A nanobody against a Sneathia PTS EIIA type-4 domain-containing protein

The target, a PTS EIIA type-4 domain-containing protein from Sneathia (possibly one domain of it): MDKQFVVITHGKFAEGIKNSLEMLIGKQENLIAVSCYVDEKFNLEKTVKNIIEEYKDKKIVFCTDIFGGSVNNYLSSLVNDVDKFLVTGINLSLLIELVSDQENDNCNELLELSVMEARNQLKQCKKILLEESEEDF

The starting nanobody: QVQLVESGGGLVQAGGSLRLSCAASGSMGRIIAMGWYRQAPGKQRELVAAINRYGRANYADSVKGRFTISRDNAKNTVYLQMNSLKPGDTAVYYCNLLLRRSGEFKQYWGQGTQVTVSS

Folding the sequences together gives this model.
Amino acid sequence: MDKQFVVITHGKFAEGIKNSLEMLIGKQENLIAVSCYVDEKFNLEKTVKNIIEEYKDKKIVFCTDIFGGSVNNYLSSLVNDVDKFLVTGINLSLLIELVSDQENDNCNELLELSVMEARNQLKQCKKILLEESEEDF
Amino acid sequence: QVQLVESGGGLVQAGGSLRLSCAASGSMGRIIAMGWYRQAPGKQRELVAAINRYGRANYADSVKGRFTISRDNAKNTVYLQMNSLKPGDTAVYYCNLLLRRSGEFKQYWGQGTQVTVSS
């Protein structure tokens, strides 16, 4: 597979969202979850460096939780238009889009379209008003 | 509206084979995945195999190498070829369709088909 997806978040959110995705579309051999700051031994830079070396022959798509957070800021310094890509604000809809359409060889296009579709899923669910006819009769 | 019609279940001896099929009909959006789940008595429902609209398949570890998922795009039909069946594969098998339509996720389930593997 051409791409490696890395969900990397504060705490265990990455593990939870990976589990939820795989319940819907199956196990993804090219998807890993990284739980940052879960113990005092965690080192973000060492962790990311090891990931980059392990997957150096792939296009790496990093998915972070919070825009401007420490994880996102560090990774923002590493991205390029060649083999290291970054999205933030990961949610289940965004991860589904990224993984299900990964056959798109244009990573920038994949990320842009996936973010657009995911934003369409982020909605306030308003009360559905009943038709007046039932009450008027 | 989407309907899923399953077929191919039954009773088979251990080591035998079965082929499940699931035909989807109705107003389709963009298919994200079609697949098969199973649920044995007293256990949680688990994903067995899924296939995306590009034909990329994913399998549970317990069936990898024995089961093969495939699809016929013209018929919107997904197949599960189950070889080297074991008594542990005994379950109700459910077809599942996950699609995107008008910016919304839609998930549909079949009624289920029983697979029983005798020792």

The site combined helical target residues, including M23 to I25, S93, I96, E97, D101, E117 and Q121, with loop residues such as G26 to E29, E103 and K123. It offered hydrophobic side chains alongside many acidic ones, and the binder met it with all three CDRs and part of its framework. Residues are numbered sequentially along each chain, not by an antibody scheme. All structures and binding outcomes here were computed rather than measured. Each mutant was made from, and compared with, the running best.

1. Y54→K, in the binder's CDR2, was computed to be strongly unfavorable. The tyrosine had packed against target E103, whereas the mutant had no reliable binding pose. Lysine might seem a natural partner for glutamate, but its charge apparently could not replace a broad, rigid ring. The starting design remained the running best.

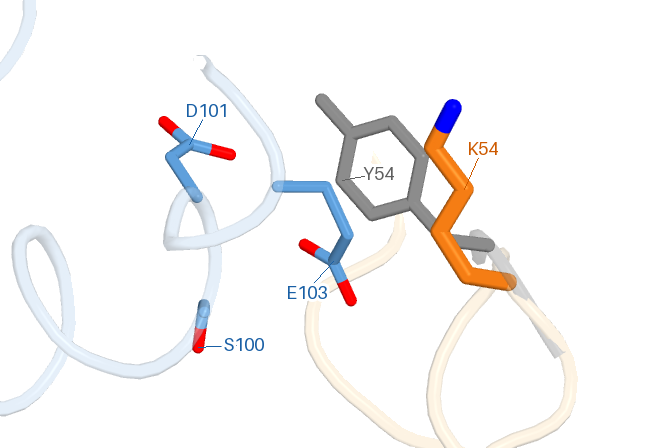
Binder Y54→K near target S100, D101 and E103, with the old side chain gray, the new one orange and target residues blue. These views use one predicted model apiece and draw its polar contacts as dashes; a bond that most other predictions lack is treated as absent in the text.

2. N58→L, also in CDR2, was computed to be very unfavorable and was dropped. The asparagine had rested against target G26 and K27, and with leucine the complex could not be placed confidently. A small polar amide may suit this loop, with its backbone and charged lysine, better than a branched hydrocarbon.

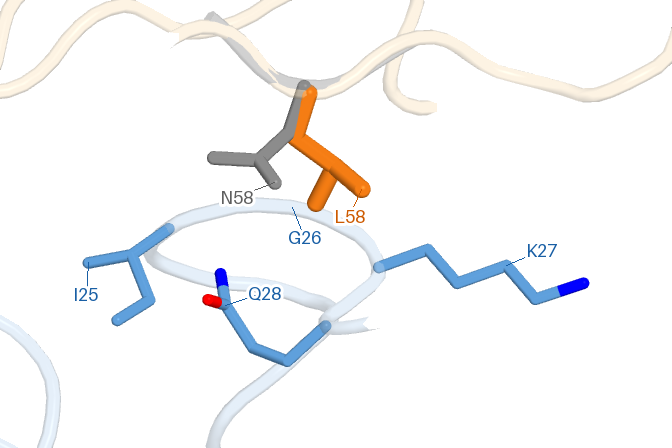
Binder N58→L, laid onto the earlier design's pose, beside target I25, G26, K27 and Q28.

3. For Y54→V, the computed effect was heavily unfavorable. The ring that had lain against target E103 was gone, and no dependable pose emerged. Since neither a long cation nor a short hydrophobe had served, tyrosine's shape or hydroxyl probably mattered, and it stayed.

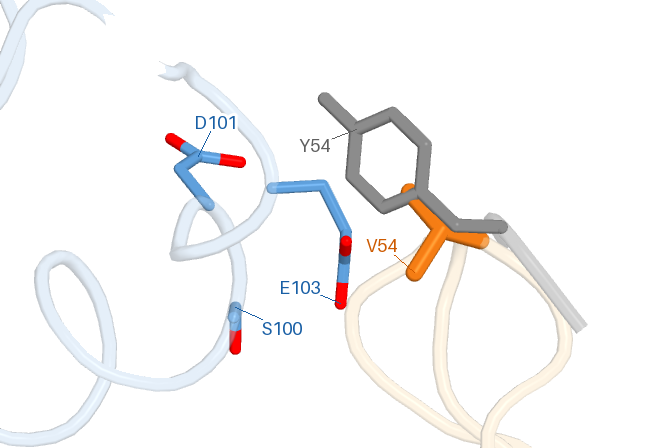
Binder Y54→V beside target S100, D101 and E103.

4. I32→Y in CDR1 and E104→T in CDR3 were together computed to be strongly unfavorable. Binder I32 had packed on target I96, and binder E104 had formed a salt bridge with target K123. The mutant had no convincing pose. Crowding by the tyrosine or loss of the charge pair could have been responsible, and neither substitution was kept.

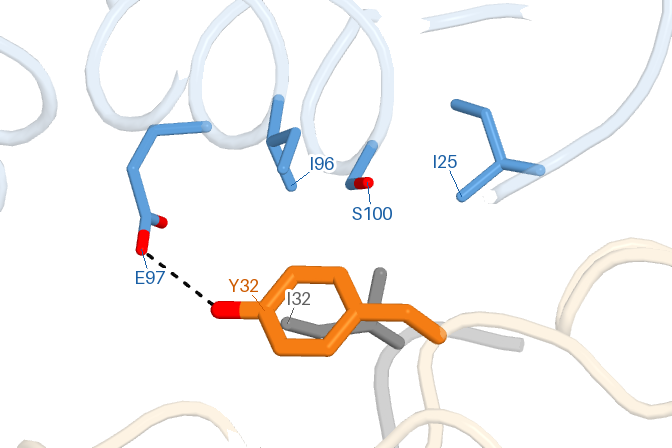
Binder I32→Y among target I25, I96, E97 and S100.

5. L98→F, in CDR3, was computed to be favorable. Leucine had only grazed target L24 and I25, while phenylalanine packed against both and reached I96. The larger ring probably filled this hydrophobic patch more completely. Binder R30 lost its salt bridge to target E97, and binder R100 its contacts with target S93 and Q121, yet this mutant became the running best.

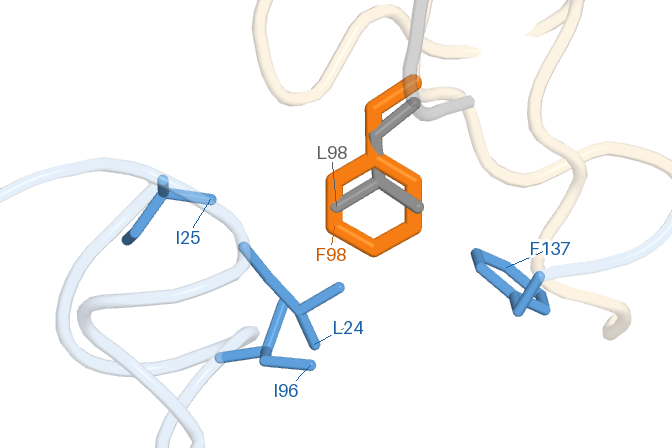
Binder L98→F with target L24, I25, I96 and F137.

6. R56→N, in CDR2, had a severely unfavorable computed effect and was discarded. The arginine had formed a salt bridge with target E103, hydrogen-bonded to Q28 and the backbone of V99, and packed on the target's M1 and Q102. With asparagine, no pose could be trusted. A short, neutral amide presumably lacked the reach and charge to hold that network together.

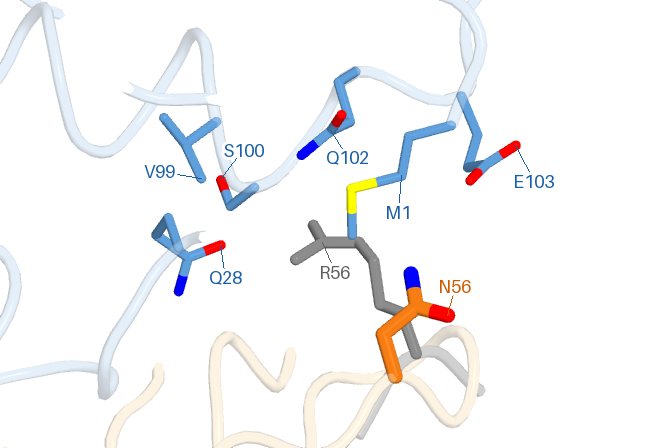
Binder R56→N amid target M1, Q28, V99, S100, Q102 and E103.

7. The CDR3 pair L99→V and G103→D was computed to be favorable. Binder position 99 made no lasting target contact with either side chain. At binder position 103, glycine had merely brushed target Q121, whereas aspartate packed on N120 and K123 and formed a salt bridge with the lysine. Binder R56 lost its packing on target M1. The new charge pair was a plausible cause of the gain, though this mutant alone could not separate the substitutions. Both were carried forward.

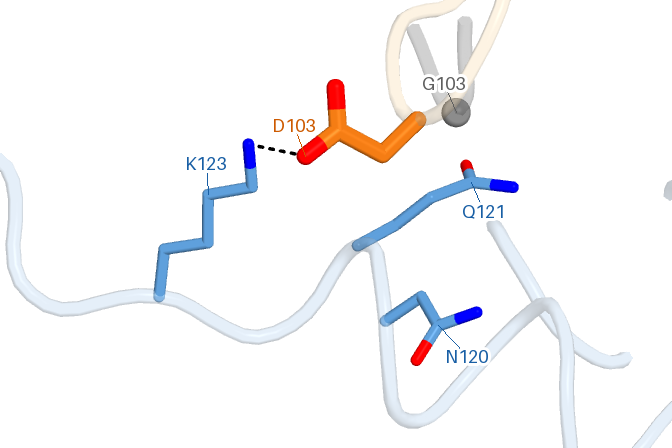
Binder G103→D beside target N120, Q121 and K123.

8. M28→F, in CDR1, was computed to be favorable and joined the running best. Neither side chain touched the target consistently, so direct contacts did not explain the result. Elsewhere, binder R100 gained a hydrogen bond to the backbone of target E117 and packing on Q121, and the backbone of binder D103 bonded to target Q121. Packing was lost between binder I32, R100 and D103 and target S100, E97 and N120, respectively. An indirect effect on loop shape was possible.

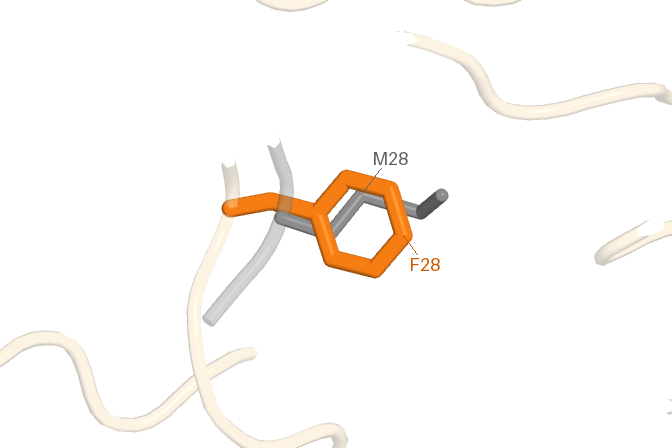
Binder M28→F, with no target residue close enough to be drawn.

9. The reversion D103→G was computed to be strongly unfavorable. Glycine kept the backbone hydrogen bond to target Q121 but gave up the salt bridge and packing with K123, and binder R100 stopped packing on target E117. This mutant isolated the aspartate's contribution, which probably came from pairing with the lysine and perhaps from restraining CDR3. The aspartate was retained.

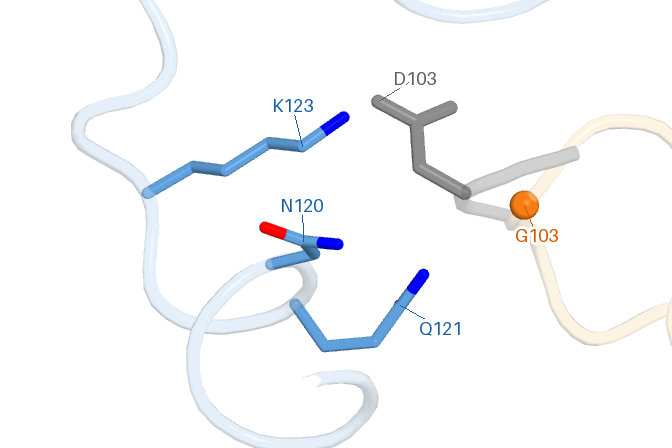
Binder D103→G next to target N120, Q121 and K123.

10. With F105→Y in CDR3, the computed effect was favorable. The ring still packed on target S93, I96 and Q121, and the added hydroxyl hydrogen-bonded to S93 and E97. Binder R100 regained packing on target E97 while losing its contacts with Q121 and the E117 backbone, and binder D103 lost its packing on target K123. Tyrosine seemed to suit a spot where hydrophobic surface bordered polar groups, and it entered the running best.

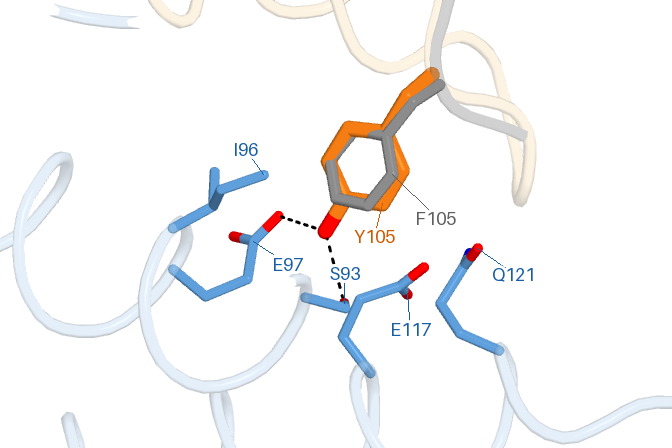
Binder F105→Y among target S93, I96, E97, E117 and Q121.

11. Y54→G was computed to be unfavorable and was set aside. In the running best, the tyrosine hydrogen-bonded to target D101 and packed on D101 and E103, while glycine only skimmed S100 and E103. Binder N52 lost its hydrogen bond to target E103, and binder R56 those to target Q28 and the V99 backbone, although binder Y37 gained one to the backbone of target L24. The ring therefore seemed to support its CDR2 neighbors.

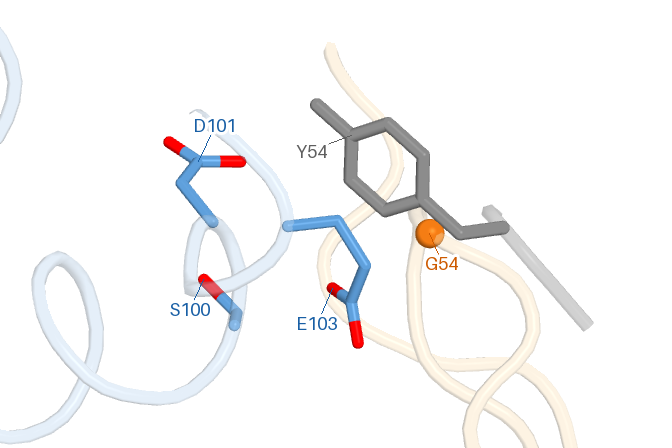
Binder Y54→G near target S100, D101 and E103.

12. Y54→V, now made in the current running best, was computed to be unfavorable, though less drastically than in the starting design. Valine packed on target E103 but lost the contacts with D101, and binder N52 and R56 shed the same hydrogen bonds as with glycine. Partial packing was apparently not enough to organize the loop, so tyrosine stayed.

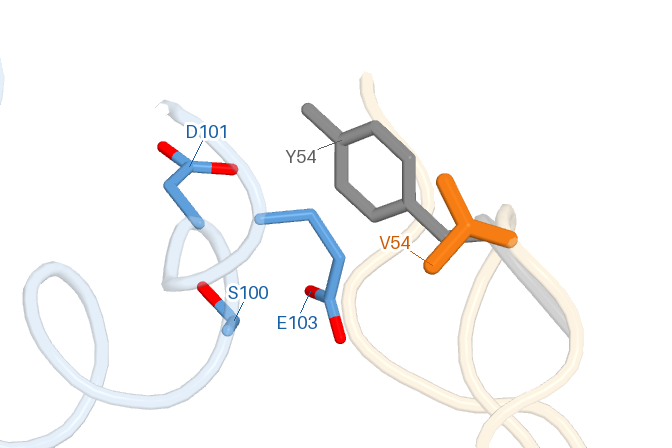
Binder Y54→V in the later design, with target S100, D101 and E103.

13. Combining I32→S with R56→N was computed to be very unfavorable, and both were dropped. Binder I32 had packed on target I96, and binder R56 had engaged target Q28, V99, Q102 and E103. The mutant gave no credible pose. Because R56→N alone had been so damaging, the cost of the serine could not be judged.

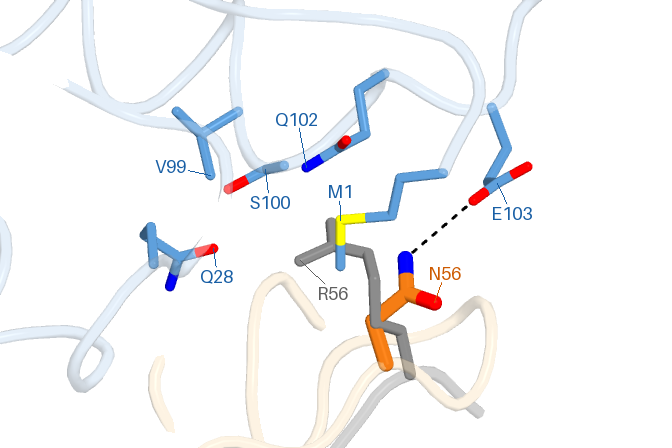
Binder R56→N with target M1, Q28, V99, S100, Q102 and E103.

14. K106→W, in CDR3, was computed to be roughly neutral. Lysine had made only glancing contact with target F137, and tryptophan made no persistent contact at all. A large hydrophobe probably offered little without a surface to bury against. The running best was unchanged.

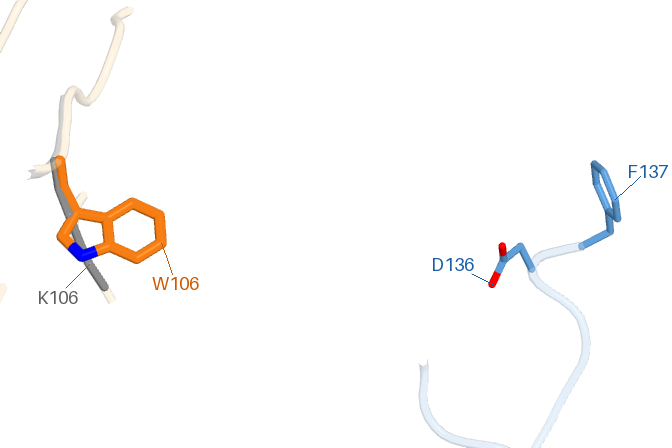
Binder K106→W near target D136 and F137.

15. Y54→G together with F98→L was computed to be strongly unfavorable and was not kept. Glycine again barely met target S100 and E103, and leucine only grazed target L24 and I25, losing I96. Binder N52 and R56 lost their earlier hydrogen bonds, and new contacts from binder N52, R56 and D103 to target S100, Q102 and K123, respectively, did not compensate. The drop exceeded that of Y54→G alone, supporting the value of phenylalanine's packing.

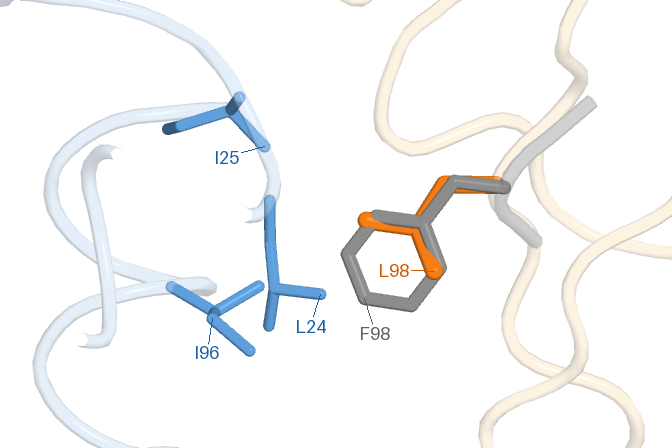
Binder F98→L against target L24, I25 and I96.

The best design overall was mutant 10, carrying M28→F, L98→F, L99→V, G103→D and F105→Y. It was computed to be far more favorable than the start, with a confidently predicted interface.

Its sequence: QVQLVESGGGLVQAGGSLRLSCAASGSFGRIIAMGWYRQAPGKQRELVAAINRYGRANYADSVKGRFTISRDNAKNTVYLQMNSLKPGDTAVYYCNLFVRRSDEYKQYWGQGTQVTVSS

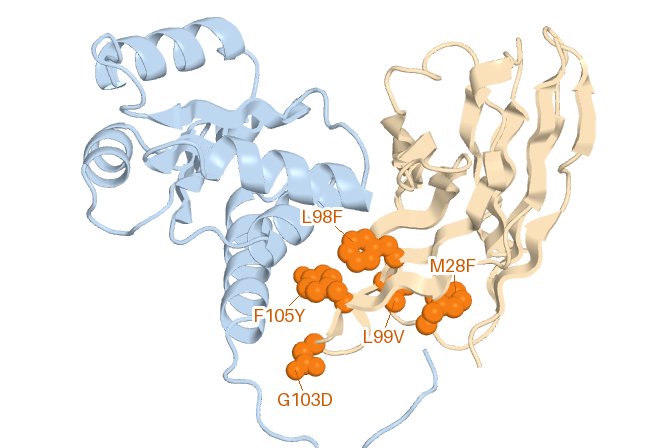
The whole final complex, with the target pale blue, the binder pale orange and side chains that differ from the start as orange spheres.

For this target, the predictions favored aromatic packing surrounded by well-placed polar partners. In the binder's CDR3, they favored phenylalanine at 98 against target L24, I25 and I96, tyrosine at 105 to pack on target I96 and bond with S93 and E97, and aspartate at 103 opposite target K123. In CDR2, they favored tyrosine at 54 against target D101 and E103, a long, positive arginine at 56 reaching target E103, and asparagine over leucine at 58. Binder F28 also helped, for unclear reasons, while the separate contributions of binder I32, V99 and E104 remained unresolved.

Salt bridges from binder R30, R53 and R100 to the target's acidic helices, and from binder D61 and K64 to target K27 and E29, were present in the final model but untested. The predictions argued against replacing binder Y54 with lysine, valine or glycine, shortening R56 to asparagine, or removing the side chain of D103, and they offered no reward for extra bulk at binder position 106.